A helical minibinder against heat induced stress protein YflT

A leucine set among charged neighbors is the most distinctive feature of this site. It lies on a helix of the heat induced stress protein YflT from Alphaproteobacteria, the target here, whose sequence may be one domain of the full protein. The binder is a minibinder of 85 residues.

Target sequence: MHRNITAIYRTHAVADLVRRELSELGISSSDIRVVPDRDEPVDADGHRTDNKYSDQLHDLHLPDEDLRTYQQSVRRGDYVVSAEVDENQVGRAKEIMRRPEGETHNLDQRSGEFEGETVDPYSDPDNRRTNADWAAERDHDHSDPYTRSYKRNTRLNENN
Starting binder sequence: GLIKEIKQDILNIKDFIRARKRYKRDLKRAKRKLKKLPKSKKNKKRRKRIKRYIEDLKGAIKKNPFYLFLAIIYLIRDIIKLAKQ

Modelled complex:
């Protein structure tokens, strides 16, 4: 049984410290994603104007509603950290990911800010269908506005 | 490996030092921008967005020294690990 835990940060250095603490917890590097994975500045308007991270975000296999929030945040200079964790690590991983006060975005506020914004189309339509097929049941913890948690089918990596 | 992590630790330390200065500049700029934006229904959402951005910058400035400290700790730990190889 696995869960995905995802959060958004203002700086790459904070996102990398979060990655590092998750790795120290014992989470494999292949189970931790940071998007963008380097310090990527915004332009004069405060945006990253190309969509070069759309496929990396699509590969997280998240619901379209949440994907919009992540895509729009990345365009505005934010950093996404996504971790695949065992059920017994969820509490510790959530603590690590929400702890950077001031740097971790409030996802309820972010999703509300981007209401009505578009979602980038998938380059491979089968990638979207696979995500929907495996997300048959979701377990959202809405009591923590700084992280999102998604129940994962244990067969997700078996099809890869 | 450890050498890649040490290089990243150094980059993170530099980033936190630059980020604090940048946040303070952006905070001043955002406060000035809000002051020049008329209080009207046309500008209500835009003013709210700028106010939120200001509060976010204040929070990031407040926590910046803690994250710089963590980055330094990770650098020291990585150097010690490398020396023991």
């Amino acid at each position: 049984m696995h869960r995905n835990i995802t959060a958004i940060y203002r700086t790459h250095a904070v996102a990398d410290l979060v990655r590092r603490e998750l790795s120290e917890l014992g989470i494999s590097s292949s189970d931790i994603r940071v998007v963008p994975d380097r310090d990527e500045p915004v332009d004069a308007d405060g945006h990253r104007t190309d969509n070069k991270y759309s496929d990396q975000l699509h590969d997280l296999h998240l619901p379209d509603e949440d994907l919009r929030t992540y895509q729009q945040s990345v365009r505005r200079g934010d950093y996404v950290v996504s971790a695949e964790v065992d059920e017994n690590q969820v509490g510790r991983a959530k603590e690590i990911m929400r702890r950077p006060e001031g740097e971790t975005h409030n996802l309820d506020q972010r999703s509300g800010e981007f209401e009505g914004e578009t979602v980038d189309p998938y380059s491979d339509p089968d990638n979207r269908r696979t995500n929907a097929d495996w997300a048959a049941e979701r377990d959202h913890d809405h009591s923590d506005p700084y992280t999102r948690s998604y129940k994962r089918n244990t067969r997700l990596n078996e099809n890869n | 490996g450890l050498i890649k992590e040490i290089k990243q630790d150094i980059l993170n330390i530099k980033d936190f030092i630059r980020a604090r200065k940048r946040y303070k500049r952006d905070l001043k700029r955002a406060k000035r921008k809000l002051k020049k934006l008329p209080k009207s229904k046309k500008n209500k959402k835009r003013r709210k967005r700028i106010k939120r951005y200001i509060e976010d910058l204040k929070g990031a400035i407040k926590k910046n020294p803690f994250y710089l400290f963590l980055a330094i700790i990770y650098l020291i730990r990585d150097i010690i690990k490398l020396a023991k190889q």

The leucine is target Leu17. Around it on the same helix are Asp16, Arg19, Arg20, Glu21 and Glu24, with the small Ala13 and Val14 close by. A loop running from Pro100 to Glu103 adds a second surface, and Arg10 and Thr11 lie just before the helix. The starting binder meets this site with two helices. From helix 1, Phe16 packs against target Ala13, Val14 and Leu17, while Glu5 and Asp9 pair with target arginines. From helix 2, Tyr67 and Tyr74 cover Leu17, Asp56 pairs with Arg10, and Asp78 pairs with Arg20.

All structures and binding effects described here are computed predictions, not measurements, and whether any of these proteins really binds is unknown.

1. The first mutant carries Asn12→Gln in helix 1, and its predicted binding is much weaker, so the starting design stays the reference. In that design, Asn12 packs on target Ala13 and hydrogen-bonds to target Asp16. Glutamine keeps the same polar group on a longer side chain, yet the model no longer places it with confidence. The extra length probably suits this close spot poorly.

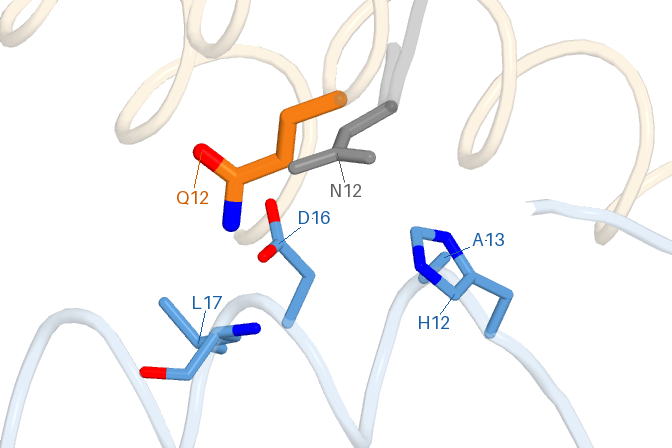
Asn12→Gln in close-up, with the old side chain gray, the new one orange and target residues His12, Ala13, Asp16 and Leu17 blue. These views use one predicted model apiece and draw its polar contacts as dashes; some don't hold up in repeat predictions, and the text doesn't count them.

2. Arg52→Met, in helix 2, is predicted to bind worse than the best design so far and is not kept. Arginine only grazes target Gln109, and methionine does the same. The substitution removes a positive charge, but the contacts are nearly unchanged and do not explain the loss.

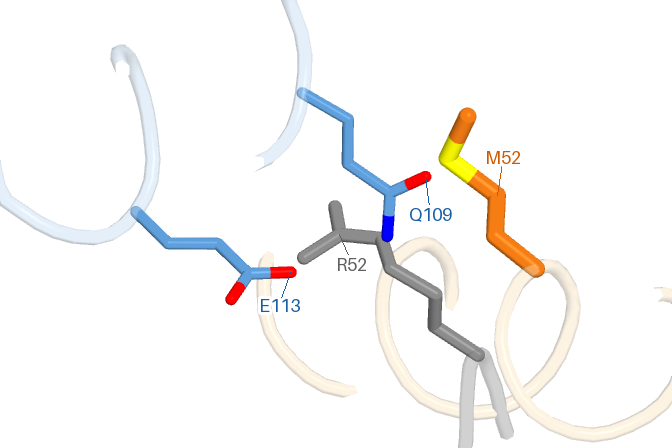
Arg52→Met in close-up, with target residues Gln109 and Glu113.

3. The next substitution, Ala60→Val in helix 2, is expected to reduce affinity strongly, and it is dropped. Alanine sits lightly beside target Gly102 and Glu103. Valine packs instead on target Arg10 and Thr11, and a new salt bridge forms between binder Arg22 and target Asp39. In exchange, Asp15 loses its packing on target Ala13, Tyr23 loses its hydrogen bond to target Glu103, and Asp56 no longer packs on target Arg10. The added bulk likely disturbs neighbors that matter more than the contacts it gains.

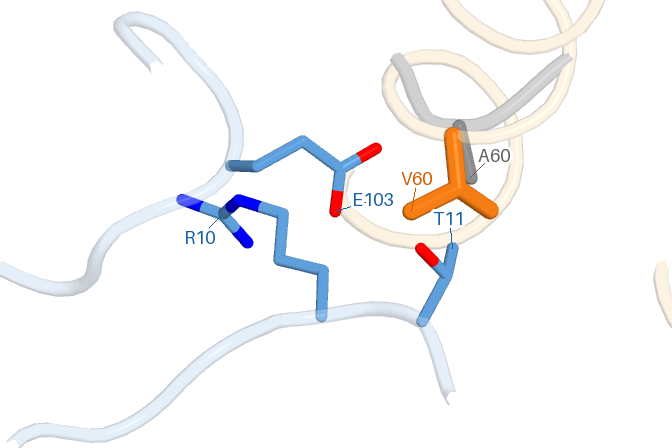
Ala60→Val in close-up, with the old binder laid onto the new pose and target residues Arg10, Thr11 and Glu103.

4. With Ala71→Val, also in helix 2, predicted binding is weaker, and the best design so far is unchanged. Alanine lies close to target Leu17 without really filling the space, whereas valine packs on it. Binder Lys81 also moves out of its unfavorable closeness to target Arg20. Both changes look helpful, so the contacts do not explain the result; a slightly tight fit is one possibility.

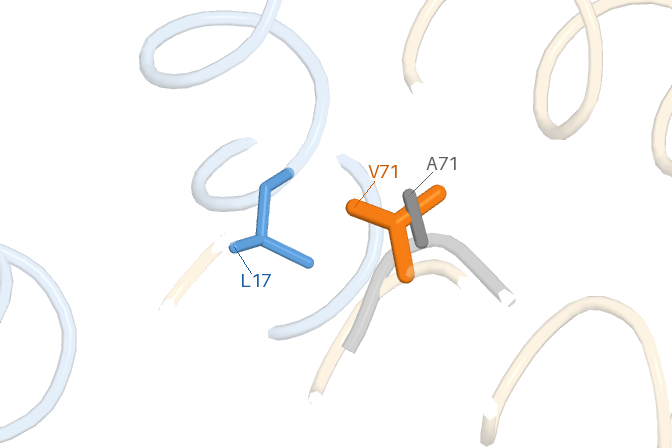
Ala71→Val in close-up, with target residue Leu17.

5. Position 60 is tried again with Ala60→Leu, and this mutant is predicted to bind worse than the best design so far, though the drop is smaller than with valine. Leucine packs on target Gly102 and Glu103, which alanine only brushes. Meanwhile Tyr23 loses its packing on target Thr11, and Asp56 loses its packing on target Arg10. As with valine, the larger side chain seems to cost its neighbors more than it brings.

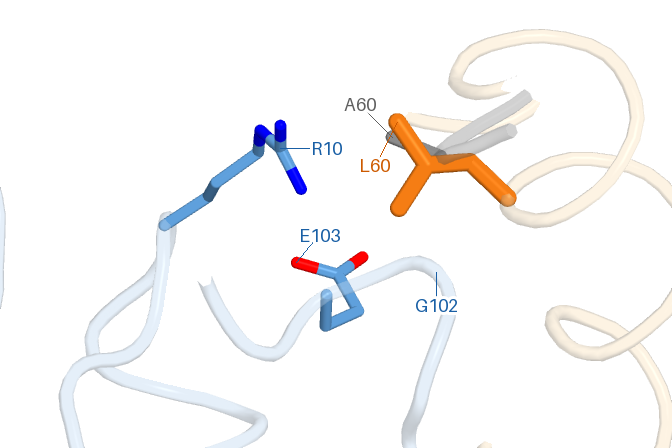
Ala60→Leu in close-up, with target residues Arg10, Gly102 and Glu103.

6. Asn12→Tyr/Arg49→Lys changes one residue in each helix, and the predicted loss of binding is large; neither substitution is carried forward. Asn12 has its packing on target Ala13 and its hydrogen bond to Asp16, while Arg49 sits near target Arg76, a like charge. Neither new side chain is placed with confidence. The pair cannot be separated here, but glutamine alone at position 12 is also strongly unfavorable, so the bulky tyrosine is a plausible part of the problem.

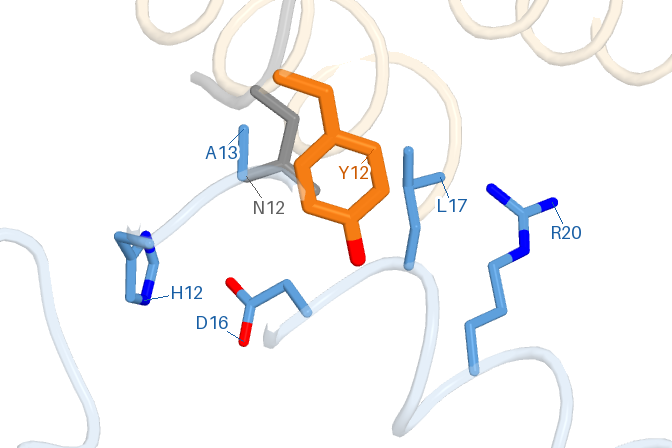
Asn12→Tyr in close-up, with target residues His12, Ala13, Asp16, Leu17 and Arg20.

7. Tyr23→Met, in helix 1, is expected to reduce affinity, and the best design so far keeps its tyrosine. That tyrosine packs on target Thr11 and hydrogen-bonds to target Glu103. Methionine makes no lasting contact with the target, and Asp56 stops packing on target Arg10. Methionine has neither the aromatic ring nor the hydroxyl of tyrosine, which likely accounts for much of the loss.

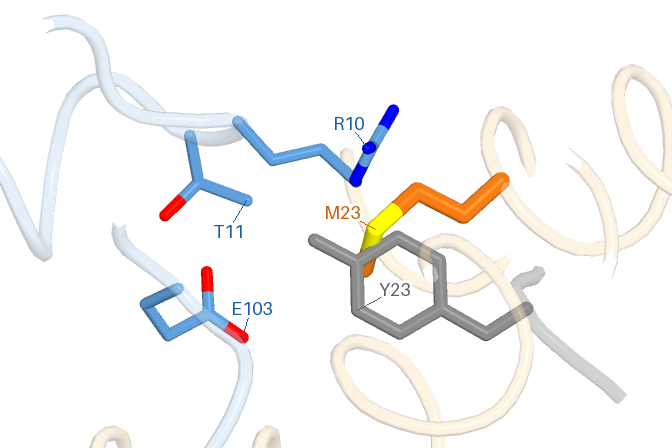
Tyr23→Met in close-up, with target residues Arg10, Thr11 and Glu103.

8. Ala71→Lys returns to the spot beside Leu17, and predicted binding is far weaker, so it is rejected. Lysine packs on target Leu17 and forms a salt bridge with target Asp16. The whole pose shifts, however. Binder Arg22 gains a salt bridge with target Asp39, and Lys33 and Arg46 each gain one with target Asp45, but Gln8 loses its packing on Asp16, and Asn12 and Asp15 lose theirs on Ala13. The new charge pairs apparently do not repay the disrupted helix 1 packing.

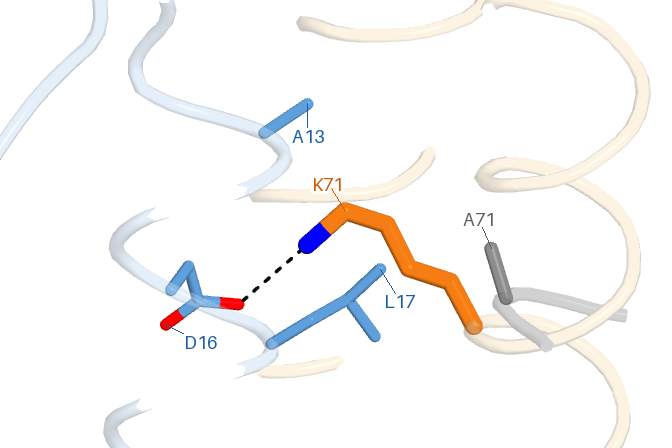
Ala71→Lys in close-up, with target residues Ala13, Asp16 and Leu17.

9. Glu5→Gln/Arg18→Trp, both in helix 1, gives a mutant that is predicted to bind worse than the best design so far, and both substitutions are left out. Glu5 forms salt bridges with target Arg19 and Arg20; glutamine merely touches Arg20. Arg18 lies near target Asp39, and tryptophan finds no stable partner. Tyr23 gains packing on target Arg10 and Glu103, while Gln8 and Asp56 lose packing on Asp16 and Arg10. Losing the negative charge at position 5 probably hurts, but the two effects are not separated.

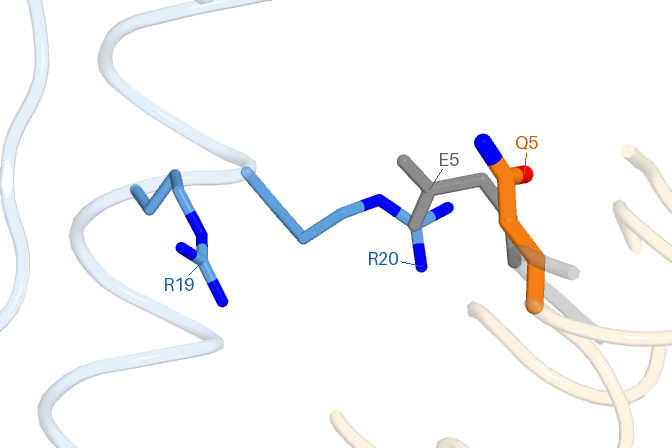
Glu5→Gln in close-up, with target residues Arg19 and Arg20.

10. In the mutant Glu5→Thr/Asp56→Asn, one substitution falls in each helix, and affinity is expected to drop sharply; the best design so far stands. Threonine only skims target Arg20, where Glu5 paired with both Arg19 and Arg20. Asparagine gives up the salt bridge with target Arg10 and lies loosely near target Gly102 and Tyr146. Packing by Gln8, Asp15 and Tyr23 on the target also disappears. Two acidic partners for target arginines are gone at once, a likely cause, though their shares are unknown.

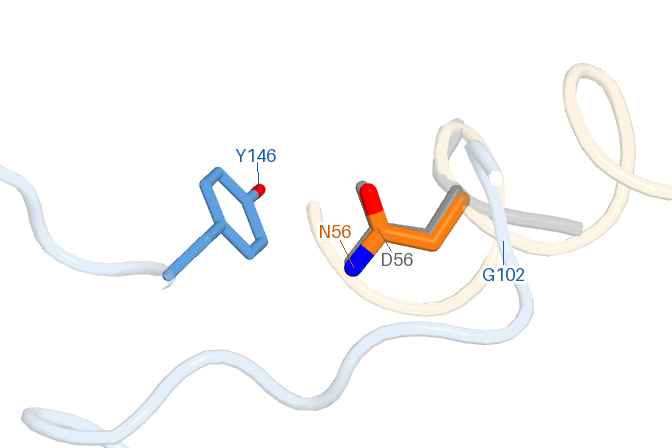
Asp56→Asn in close-up, with the old binder laid onto the new pose and target residues Gly102 and Tyr146.

11. For Tyr67→Val, in helix 2, predicted binding is weaker, and the substitution is not retained. Tyrosine spans target Val14, Leu17, Pro100 and Glu103, linking the helix to the loop. Valine packs on Leu17 alone, the pose shifts, and Tyr23 loses its hydrogen bond to Glu103. The smaller side chain probably cannot cover both surfaces.

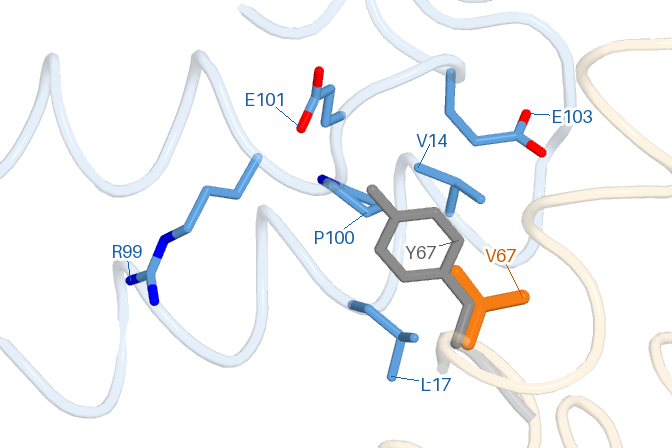
Tyr67→Val in close-up, with target residues Val14, Leu17, Arg99, Pro100, Glu101 and Glu103.

12. Asp9→Met/Asp78→Asn alters both helices, and the result is predicted to bind much worse than the best design so far, which remains in place. Each aspartate forms a salt bridge with target Arg20. Neither replacement carries a charge, and neither is placed with confidence. Removing both negative partners of one arginine is a reasonable explanation, but the test cannot say which aspartate matters more.

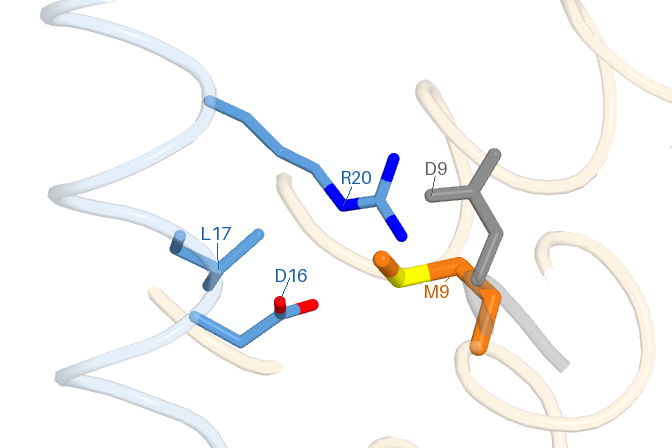
Asp9→Met in close-up, with target residues Asp16, Leu17 and Arg20.

13. Asp15→Glu/Lys63→Ser again touches both helices, and this mutant is predicted to bind better; both substitutions are carried forward. Asp15 packs on target Ala13, whereas the glutamate side chain hydrogen-bonds to the backbone of target His12 and Ala13 and packs on both. It remains near the like charge of target Asp39. Lys63 packs on target Glu101, while the serine side chain hydrogen-bonds to that residue's backbone. Tyr23 loses its packing on Thr11. The new backbone hydrogen bonds may explain the gain, but the credit is shared.

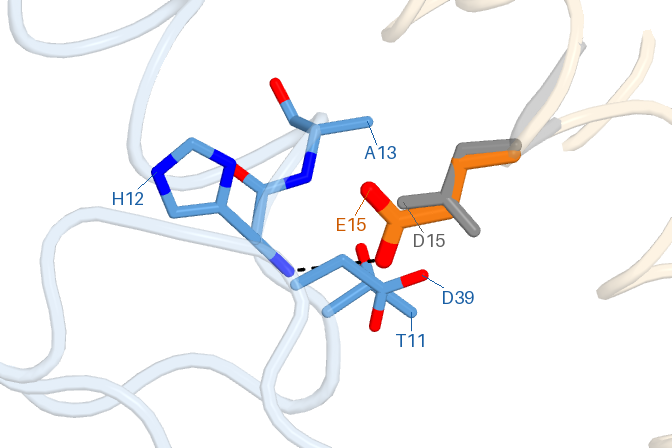
Asp15→Glu in close-up, with target residues Thr11, His12, Ala13 and Asp39.

14. Lys48→Arg, in helix 2, builds on that pair, and predicted binding is stronger again, so arginine joins the best design so far. Neither lysine nor arginine makes a steady contact with the target. The positive charge is kept, and the contacts offer no explanation for the improvement.

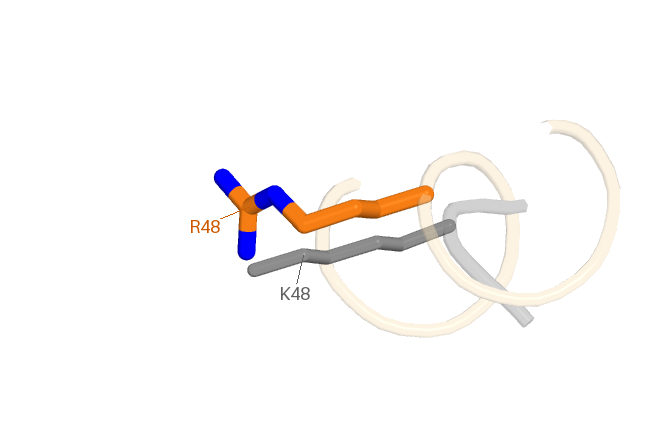
Lys48→Arg in close-up, with no target residue close enough to be drawn.

15. Leu70→Met/Tyr74→Glu, two helix 2 substitutions, is expected to reduce affinity greatly, and neither is kept. Leu70 packs on target Leu17, but methionine holds no steady contact. Tyr74 packs on Leu17 and Arg20; glutamate trades this for a salt bridge with Arg20. The pose shifts, Tyr67 gains contacts with Val14, Glu101 and Glu103, and Glu5 loses its salt bridges with Arg19 and Arg20. Loss of nonpolar cover over Leu17 is a likely factor, though the two substitutions cannot be told apart.

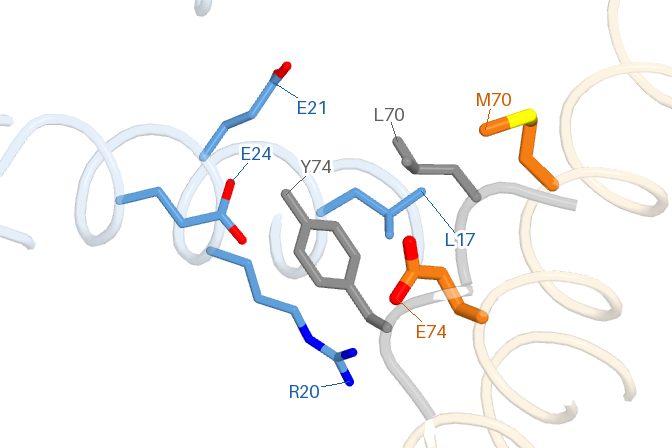
Leu70→Met/Tyr74→Glu in close-up, with target residues Leu17, Arg20, Glu21 and Glu24.

16. Phe16→Leu, in helix 1, is predicted to bind better than the best design so far and is taken up. Phenylalanine packs on target Ala13, Val14 and Leu17, while leucine packs on Ala13 only. Fewer contacts do not explain a gain; perhaps the smaller side chain fits with less crowding.

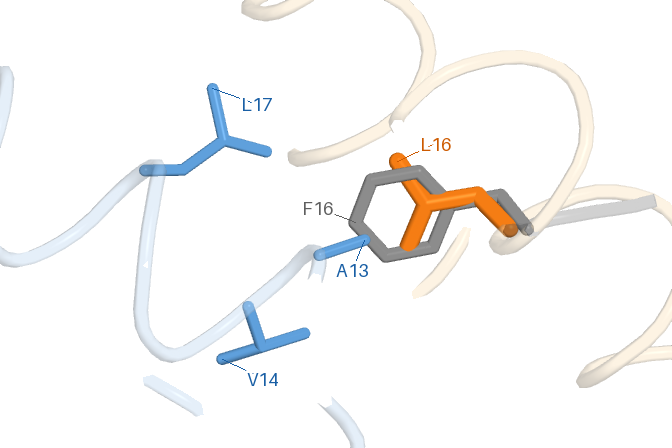
Phe16→Leu in close-up, with target residues Ala13, Val14 and Leu17.

The last mutant is the best overall. It combines Asp15→Glu, Phe16→Leu, Lys48→Arg and Lys63→Ser, and its predicted binding is far stronger than that of the starting design.

Final binder sequence: GLIKEIKQDILNIKELIRARKRYKRDLKRAKRKLKKLPKSKKNKKRRRRIKRYIEDLKGAIKSNPFYLFLAIIYLIRDIIKLAKQ

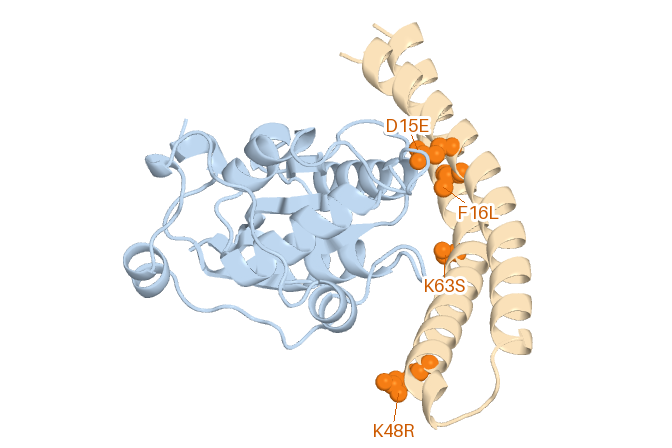
The whole final complex, with the target pale blue, the binder pale orange and the side chains that differ from the start shown as orange spheres.

What the predictions favor for this target is nonpolar cover over Leu17, framed by well-placed charges. Tyr67 and Tyr74 in the binder, with Leu70 beside them, supply that cover. Valine at 67 is unfavorable, and so is the joint change at 70 and 74. Position 16 also wants a nonpolar side chain, with leucine preferred to phenylalanine.

Target Arg10, Arg19 and Arg20 call for acidic partners, found at binder positions 5, 9, 56 and 78. Every mutant that neutralizes any of these is predicted to be worse, but always alongside a second substitution, so no single position is proven essential. Tyr23 is best left as tyrosine, for its contact with target Glu103.

Small or exact side chains matter where the chains run close. Alanine is favored at 60 over valine and leucine, and at 71 over valine and lysine. Asparagine is favored at 12: glutamine alone is strongly unfavorable, and tyrosine is too in its paired test. Glutamate at 15 and serine at 63 are favored together, reaching the target's backbone.

Arginine is preferred to methionine at 52 and to lysine at 48, for reasons the contacts do not show. The main things to avoid are extra bulk at 60 and 71, uncharged replacements facing the target's arginines, and trading the nonpolar cover of Leu17 for a new salt bridge.